# Editing a minibinder against an enterococcal GTP pyrophosphokinase

A lone cysteine sits on a helix of the target, a GTP pyrophosphokinase from Enterococcus hulanensis (possibly just one domain). It belongs to a largely helical site where greasy side chains mingle with charged ones. Every structure and binding effect described here comes from computation, not experiment.

Target sequence: MRQVSKDLLNAKKIAHKVHYGQVDKAGIAYFEHVKFVSDLGETLDEKIVGYLHDVIEDSEMTIEGLNEYGFSNDILNAIEAITRKKDESWNKYICRVFNNLLATKVKLNDLTHNSDLTRITSPKKVDYDRLAKYKKAIAKLEKVINETNRTLSRLH

Starting binder, 82 residues: DDDDDDDDDEFTREAFAEALKKMSPETRRAIAYIIRLARESGGISPEVMRELRKLAPEELRESNTGPMALVLLVRILRRLPR

Predicted complex (target, then binder):
């Protein structure tokens, strides 16, 4: 209980520091995006990974640096899976996310927020094309989460 | 058939291939045996289900990767050619 609360506070502090001064396409503080993704999380681990899902990509933070805060291996592995690699194709990235259940759930929340057209002033064709790609990924991630629940039930 | 079904099959194969790279040789041999049984029986027979249940406890020790690997394997077993 106490360590679990500390982990969420640490995740929030790290994200706030890392994303300080960073804004999204609408000029809104990027911290509001990661907070929104965290708030969509159903579990504490989902909330922690929600805050942290862009910190490696957007800063000098490393998996080793995050480990020093005492985050669990489940959290660290999910952050590693959800962090896109240089020159990695979208499909290969989503496959890697797909292989980690916690990462899958957080990525679903991330894509859900990024698919909100009200966050884009004067959307153009490129924005609609990107959203079509995101909708396909959302459908894949939702489907596998539902199948995981059914498969685990059958195997007990 | 529609694009979603074809896209899901390709996606499943690619995702499962990545999962296999991280598995022990023992786990990969168990999976190969399960796939062979499913081909011989034409699907997920009771024998295939018994073998999946033997594999599941070891895979489920990894709470985030094991469930996904098992789901991907089940998808593959359902789609095996006759």
């Amino acid at each position: 209980m106490r360590q679990v609360s500390k982990d969420l506070l640490n995740a929030k502090k790290i994200a706030h520091k890392v994303h300080y001064g960073q804004v999204d396409k609408a000029g809104i503080a990027y911290f509001e995006h990661v907070k929104f993704v965290s708030d969509l999380g159903e579990t504490l681990d989902e909330k922690i990974v929600g805050y942290l899902h862009d910190v490696i990509e957007d800063s000098e933070m490393t998996i080793e640096g995050l480990n020093e805060y005492g985050f669990s291996n489940d959290i660290l592995n999910a952050i590693e899976a959800i962090t896109r690699k240089k020159d990695e194709s979208w499909n290969k990235y989503i496959c890697r996310v797909f292989n980690n259940l916690l990462a899958t759930k957080v990525k679903l929340n991330d894509l859900t927020h990024n698919s909100d057209l009200t966050r884009i002033t004067s959307p153009k064709k490129v924005d609609y094309d990107r959203l079509a790609k995101y909708k396909k990924a959302i459908a894949k991630l939702e489907k596998v989460i539902n199948e995981t629940n059914r498969t685990l039930s059958r195997l007990h | 058939d529609d694009d979603d079904d074809d896209d899901d099959d390709e996606f499943t194969r690619e995702a499962f291939a990545e999962a296999l790279k991280k598995m022990s040789p023992e786990t990969r041999r168990a999976i190969a045996y399960i796939i062979r049984l499913a081909r011989e029986s034409g699907g997920i027979s009771p024998e295939v289900m018994r073998e999946l249940r033997k594999l599941a406890p070891e895979e489920l020790r990894e709470s985030n990767t094991g469930p996904m690997a098992l789901v991907l394997l089940v998808r593959i077993l359902r789609r095996l050619p006759r």

The binder's helix 1 lies against target Cys95 and Phe98. Helix 4 runs past target Val144 to Leu155, while helix 3 and the following loop reach target Leu155, Leu102 and Asp74. Each step edits the incumbent, the best binder so far.

## 1. Val74His

Binder Val74, in helix 4, grazes target Thr151. Relative to the incumbent, histidine weakens the predicted interaction. It packs against Thr151 and hydrogen-bonds to target Arg154, but binder Leu70 loses target Leu155. The larger ring may displace useful packing.

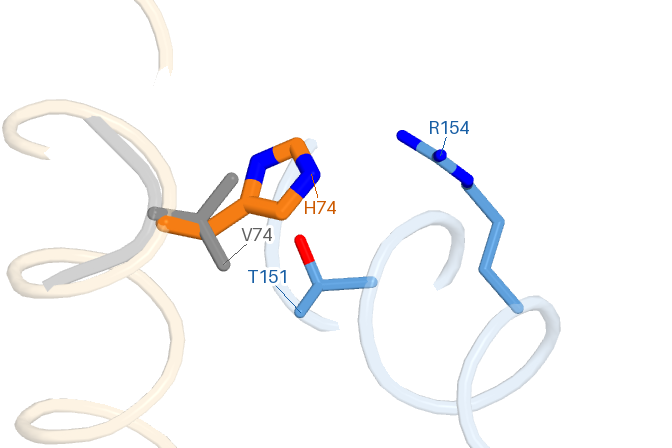
Val74His beside target Thr151 and Arg154, with the old side chain gray, the new one orange and target residues blue. These views use one predicted model apiece and draw its polar contacts as dashes; only those that persist from model to model count as bonds in the text.

## 2. Ala15Lys/Met68Asn

Ala15, in helix 1, touches target Cys95, and its backbone hydrogen-bonds to target Asn99. Met68, in helix 4, nestles among target Phe98, Asn99, Asn100, Leu101 and Val144. Consider this pair, which greatly worsens predicted binding. No reliable pose emerges. Lysine may crowd a tight spot, or asparagine may underfill a largely greasy one.

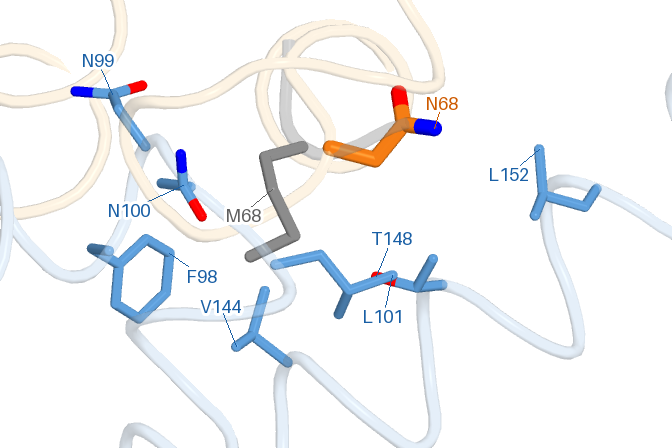
Met68Asn laid onto the earlier pose, near target Phe98, Leu101 and Val144.

## 3. Ser63Asn

Loop residue Ser63 hydrogen-bonds to target Asp74. The expected effect on affinity is detrimental. Asparagine loses that bond and only brushes target Leu101, suggesting that the short hydroxyl is better placed to meet the carboxylate.

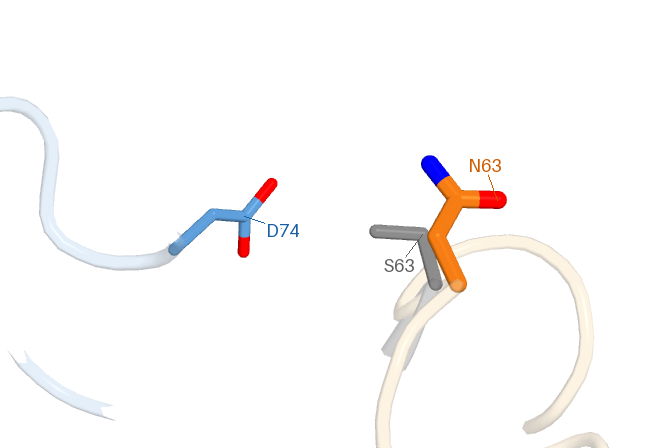
Ser63Asn beside target Asp74.

## 4. Ala19Val/Leu70Ile

Ala19, in helix 1, skims target Asn99; Leu70, in helix 4, rests on target Leu155. Together these edits weaken the modelled interaction. Both new residues pack against those same partners, but binder Ala56 loses Leu155. Branching near the backbone may disturb either helix.

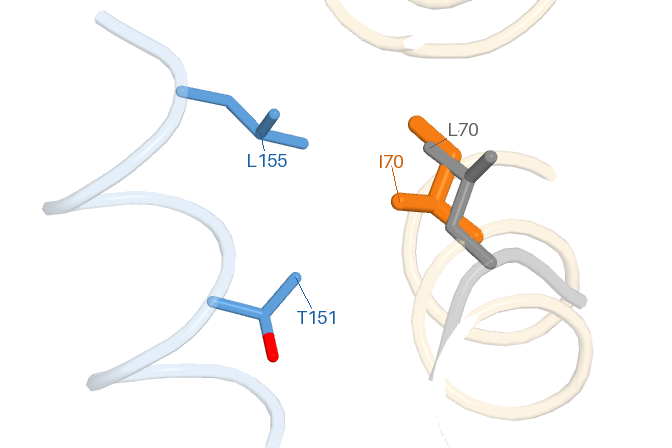
Leu70Ile near target Thr151 and Leu155.

## 5. Arg53Phe

Arg53, in helix 3, hydrogen-bonds to the backbone of target Arg154 and leans on target Leu155. Consider phenylalanine here, which worsens predicted binding sharply. The complex cannot be placed with confidence. Arginine offers both a greasy stem and a hydrogen-bonding tip, and the ring probably cannot replace that combination.

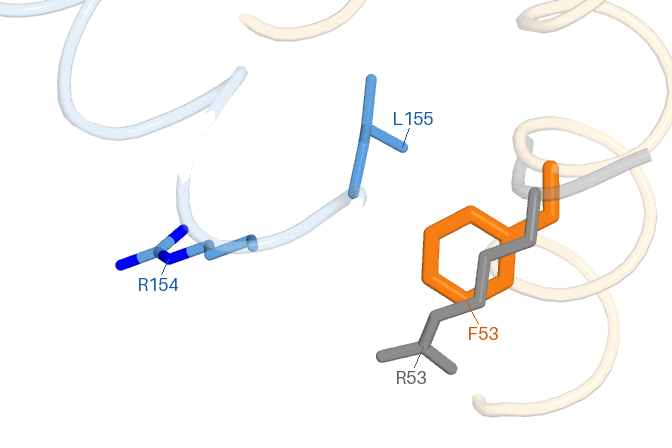
Arg53Phe near target Arg154 and Leu155.

## 6. Asn64Gln/Val71Thr

Loop residue Asn64 hydrogen-bonds to the backbones of target Leu101 and Leu102 and packs against the latter. Val71, in helix 4, contacts target Glu147, Thr148 and Thr151. The expected effect on affinity is beneficial, and both edits are carried forward.

Gln64 keeps the old contacts and also reaches target Asp74. Thr71 gives up Thr151 but hydrogen-bonds to Thr148, adding a hydroxyl in a valine-like shape. Either could explain the gain.

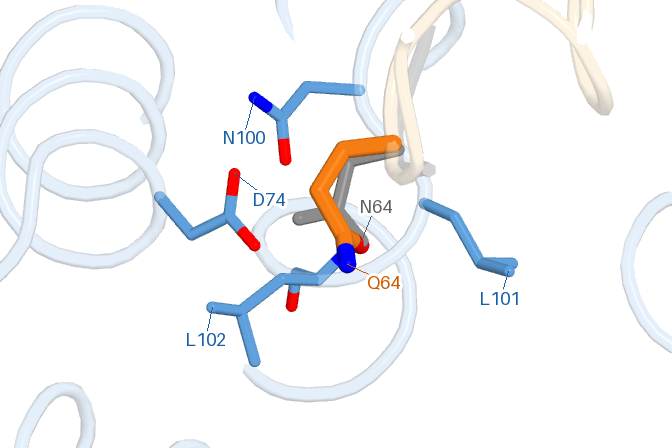
Asn64Gln among target Asp74, Asn100, Leu101 and Leu102.

## 7. Ala15Leu/Gln64Asn

Ala15 sits against target Cys95 and Asn99, while Gln64 links target Asp74, Leu101 and Leu102. Against the new incumbent, the predicted interaction is much weaker. Leu15 reaches target Phe98 but loses the Asn99 bond, and Asn64 merely packs on Leu101. Binder Arg53 also loses its hydrogen bond, hinting that the whole binder shifts.

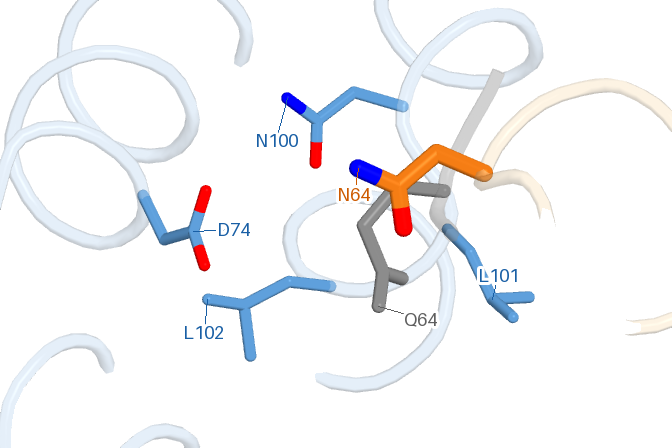
Gln64Asn near target Asp74, Leu101 and Leu102.

## 8. Ala15Gln/Glu18Leu

Ala15 contacts target Cys95 and Asn99; Glu18, a turn further along, only grazes Asn99. Consider this combination, which makes predicted binding far worse. No dependable pose results. Enlarging position 15 is again a suspect, though it has not been tested alone.

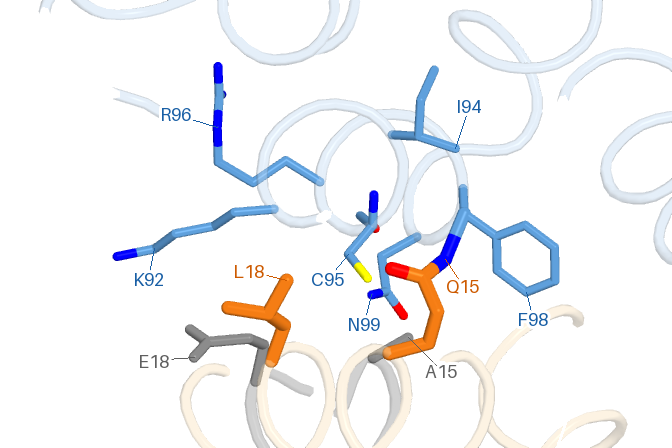
Ala15Gln/Glu18Leu facing target Lys92, Cys95, Phe98 and Asn99.

## 9. Ile44Val/Arg53Asn

Loop residue Ile44 brushes target Arg154, whose backbone bonds to binder Arg53. The expected effect on affinity is detrimental. Val44 has no steady contact. Asn53 touches target Leu155 without making the hydrogen bond, and binder Leu70 loses Leu155. Asparagine may be too short, although Ile44Val could share the blame.

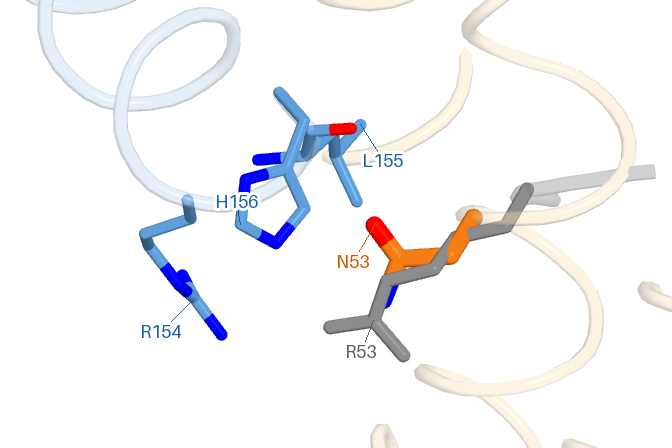
Arg53Asn near target Arg154, Leu155 and His156.

## 10. Glu18Met

Glu18 makes only glancing contact with target Asn99. Relative to the incumbent, methionine strengthens the predicted interaction, and it is kept. Met18 lies across target Lys92, Cys95 and Arg96. Its flexible, nonpolar chain plausibly suits the cysteine and the hydrocarbon stems of the two basic residues.

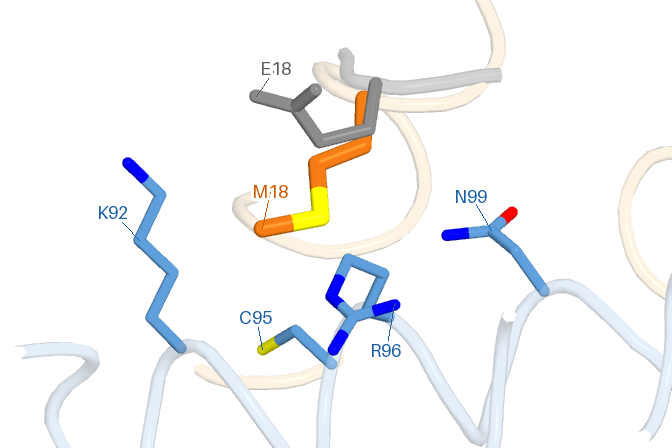
Glu18Met among target Lys92, Cys95, Arg96 and Asn99.

## 11. Gln64Asn/Leu72Met

Gln64 contacts target Asp74, Leu101 and Leu102; Leu72, in helix 4, now skims target Phe98 and Asn99. Consider these edits, which leave predicted binding about the same, so the incumbent stands. Asn64 retains both backbone bonds, and Met72 packs on Phe98. Asparagine thus seems tolerable, casting suspicion on Ala15Leu in step 7.

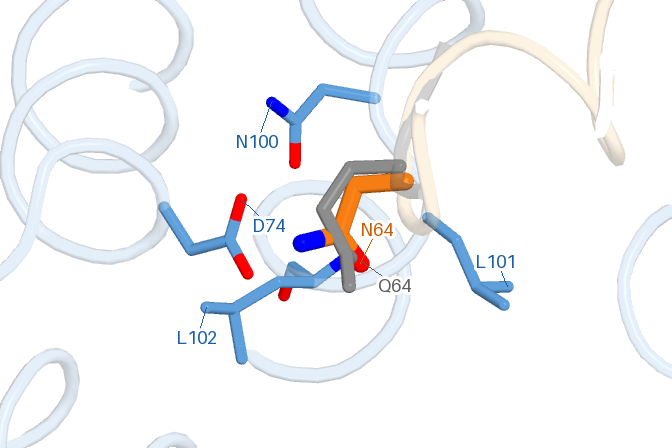
Gln64Asn beside target Asp74, Asn100, Leu101 and Leu102.

## 12. Met18Asp/Ala19Leu

Met18 covers target Lys92, Cys95 and Arg96, and Ala19 brushes target Asn99. Essentially no effect on affinity is expected, and neither edit is kept. Asp18 abandons methionine's contacts and binder Ala15 loses its hydrogen bond, while Leu19 packs on Asn99 and binder Pro67 gains target Leu101. Gains and losses may cancel.

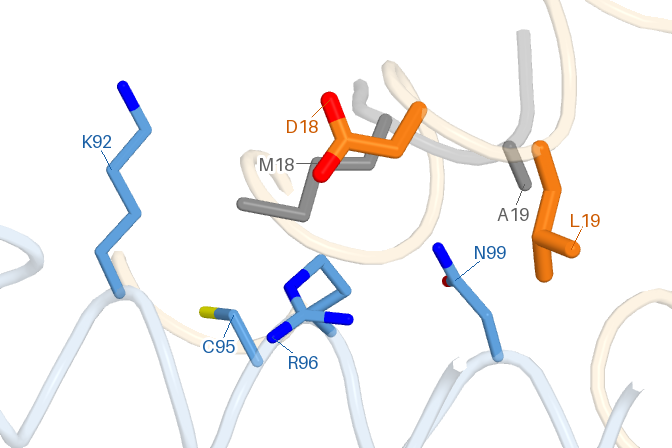
Met18Asp/Ala19Leu near target Lys92, Cys95, Arg96 and Asn99.

## 13. Pro67Val/Leu72Tyr

In helix 4, Pro67 rests on target Leu152, and Leu72 lightly touches target Phe98 and Asn99. These edits weaken the modelled interaction. Val67 adds target Leu101 and Thr148; Tyr72 bonds to the Phe98 backbone and meets target Val144. However, binder Phe11, Met18 and Ala56 each lose a partner, so local gains may compromise the overall fit.

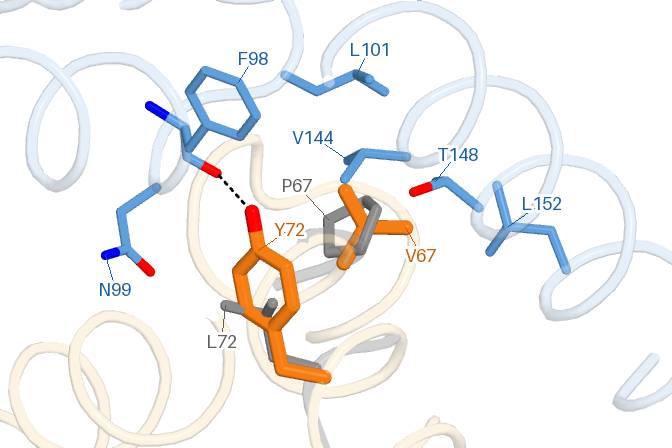
Pro67Val/Leu72Tyr near target Phe98, Leu101, Val144 and Leu152.

## 14. Phe11Trp/Thr65Ala

Phe11, in helix 1, packs among target Asn91, Ile94, Cys95, Phe98 and Lys140. Thr65, in helix 4, grazes target Asn99. Consider this pair, which greatly worsens predicted binding. Trp11 trades Asn91 for target Val144, Ala65 still grazes Asn99, and binder Arg53, Ala56 and Leu60 lose contacts. The bigger ring might tilt the binder, or threonine might support its shape.

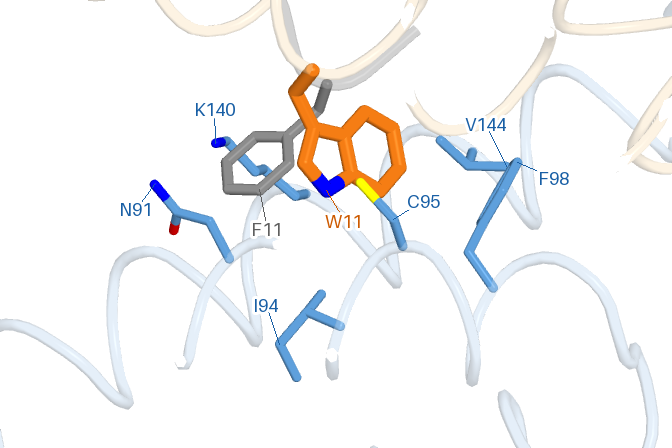
Phe11Trp among target Ile94, Cys95, Phe98, Lys140 and Val144.

## 15. Ala15Leu

Ala15 now touches target Cys95 and Phe98, with its backbone bonded to target Asn99. The expected effect on affinity is severely detrimental, and no credible pose forms. This isolated edit agrees with the lysine and glutamine variants: the helices probably approach too closely here for a large side chain, whatever its polarity.

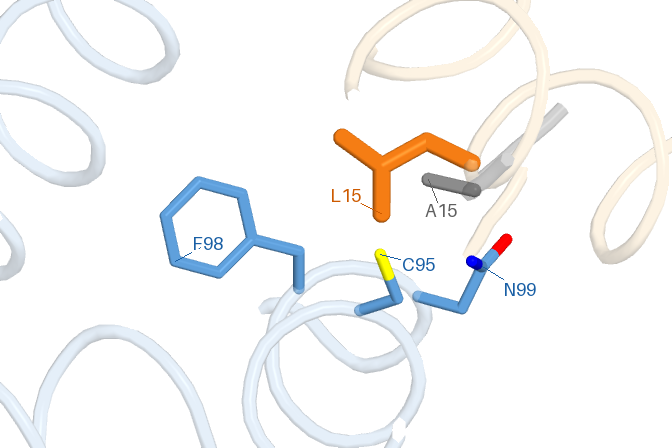
Ala15Leu against target Cys95, Phe98 and Asn99.

## 16. Ala56Arg/Arg78Glu

Loop residue Ala56 touches target Leu155, while Arg78, in helix 4, lies near the like-charged target Arg154. Relative to the incumbent, the predicted interaction is stronger, and both edits stay.

Arg56 hydrogen-bonds to the Leu155 backbone, and Glu78 replaces a likely repulsion with a salt bridge. Binder Leu52 gains Leu155 as binder Leu60 loses target Leu152. Both edits make chemical sense, but their contributions cannot be separated.

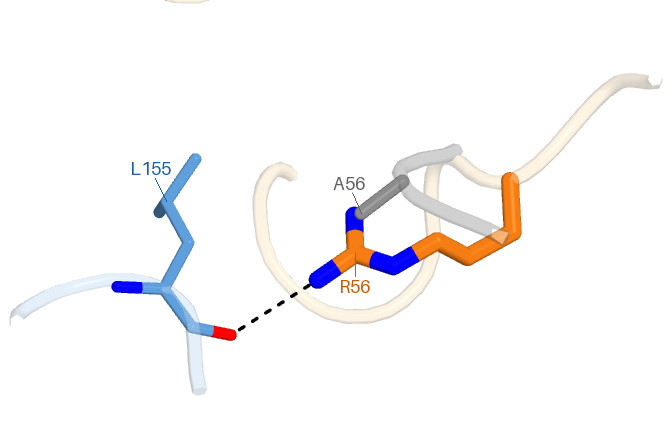
Ala56Arg beside target Leu155.

## 17. Asp5Glu/Asp7Glu

In helix 1, Asp5 has no steady partner and Asp7 forms a salt bridge with target Lys140. Consider lengthening both, which leaves predicted binding much as it was. The incumbent stays. Neither glutamate holds a contact, suggesting that this bridge contributes little.

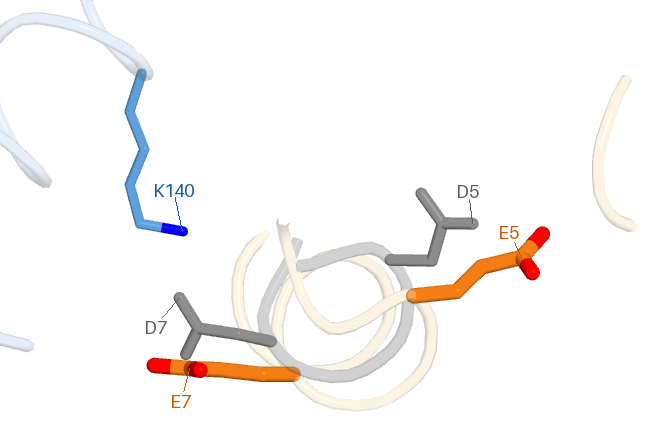
Asp5Glu/Asp7Glu with target Lys140.

## 18. Leu60Met/Thr65Ala

Loop residue Leu60 now lacks a steady target contact, and Thr65 skims target Asn99. The expected effect on affinity is strongly detrimental. Met60 finds no partner and Ala65 brushes target Asn99 and Asn100, yet binder Arg56, Ser63 and Gln64 all lose hydrogen bonds. Direct contacts do not explain this. Thr65Ala also appears in step 14, so threonine may help organize the adjoining loop, but it is never changed alone.

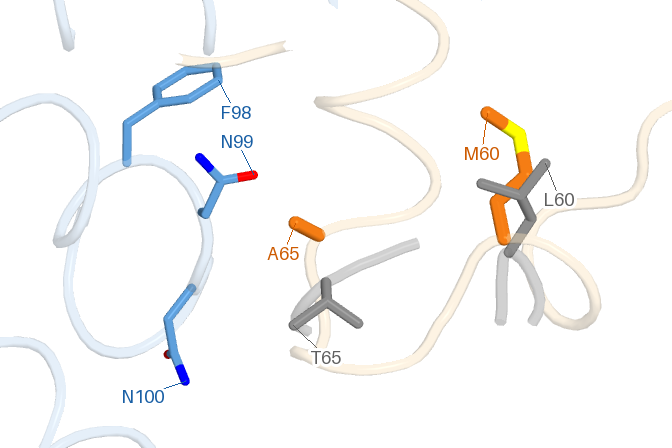
Leu60Met/Thr65Ala with target Phe98, Asn99 and Asn100.

## What the predictions favor

The best design comes from step 16 and carries Glu18Met/Ala56Arg/Asn64Gln/Val71Thr/Arg78Glu. It is predicted to bind far better than the start, with a confidently modelled interface.

Final binder: DDDDDDDDDEFTREAFAMALKKMSPETRRAIAYIIRLARESGGISPEVMRELRKLRPEELRESQTGPMALTLLVRILERLPR

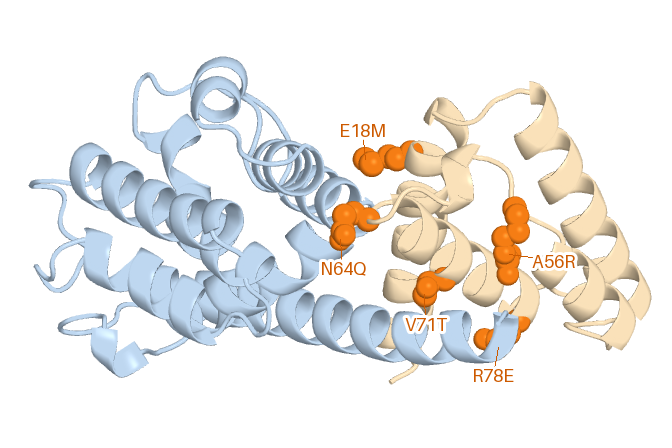
The final complex, with the target pale blue, the binder pale orange and side chains that differ from the start as orange spheres.

Around target Cys95 and Phe98, the predictions favor close nonpolar packing: binder Phe11, a small Ala15, and Met18, the only gain traced to a single edit. Binder Met68 occupies the neighboring patch at target Leu101 and Val144, although its role is never isolated.

Elsewhere they favor well-placed polar groups. Binder Ser63 meets target Asp74, an amide residue at 64 bonds to the target's Leu101 and Leu102 backbone, and binder Thr71 meets target Thr148. At the target's C-terminal end, long binder arginines at 53 and 56 bond to backbone, binder Glu78 complements target Arg154, and binder leucines 52 and 70 pack on target Leu155.

The predictions argue against enlarging binder position 15, replacing Arg53 or Ser63, and putting histidine at 74, and they counsel caution with Thr65. Above all, they disfavor new contacts that come at the expense of the fit elsewhere.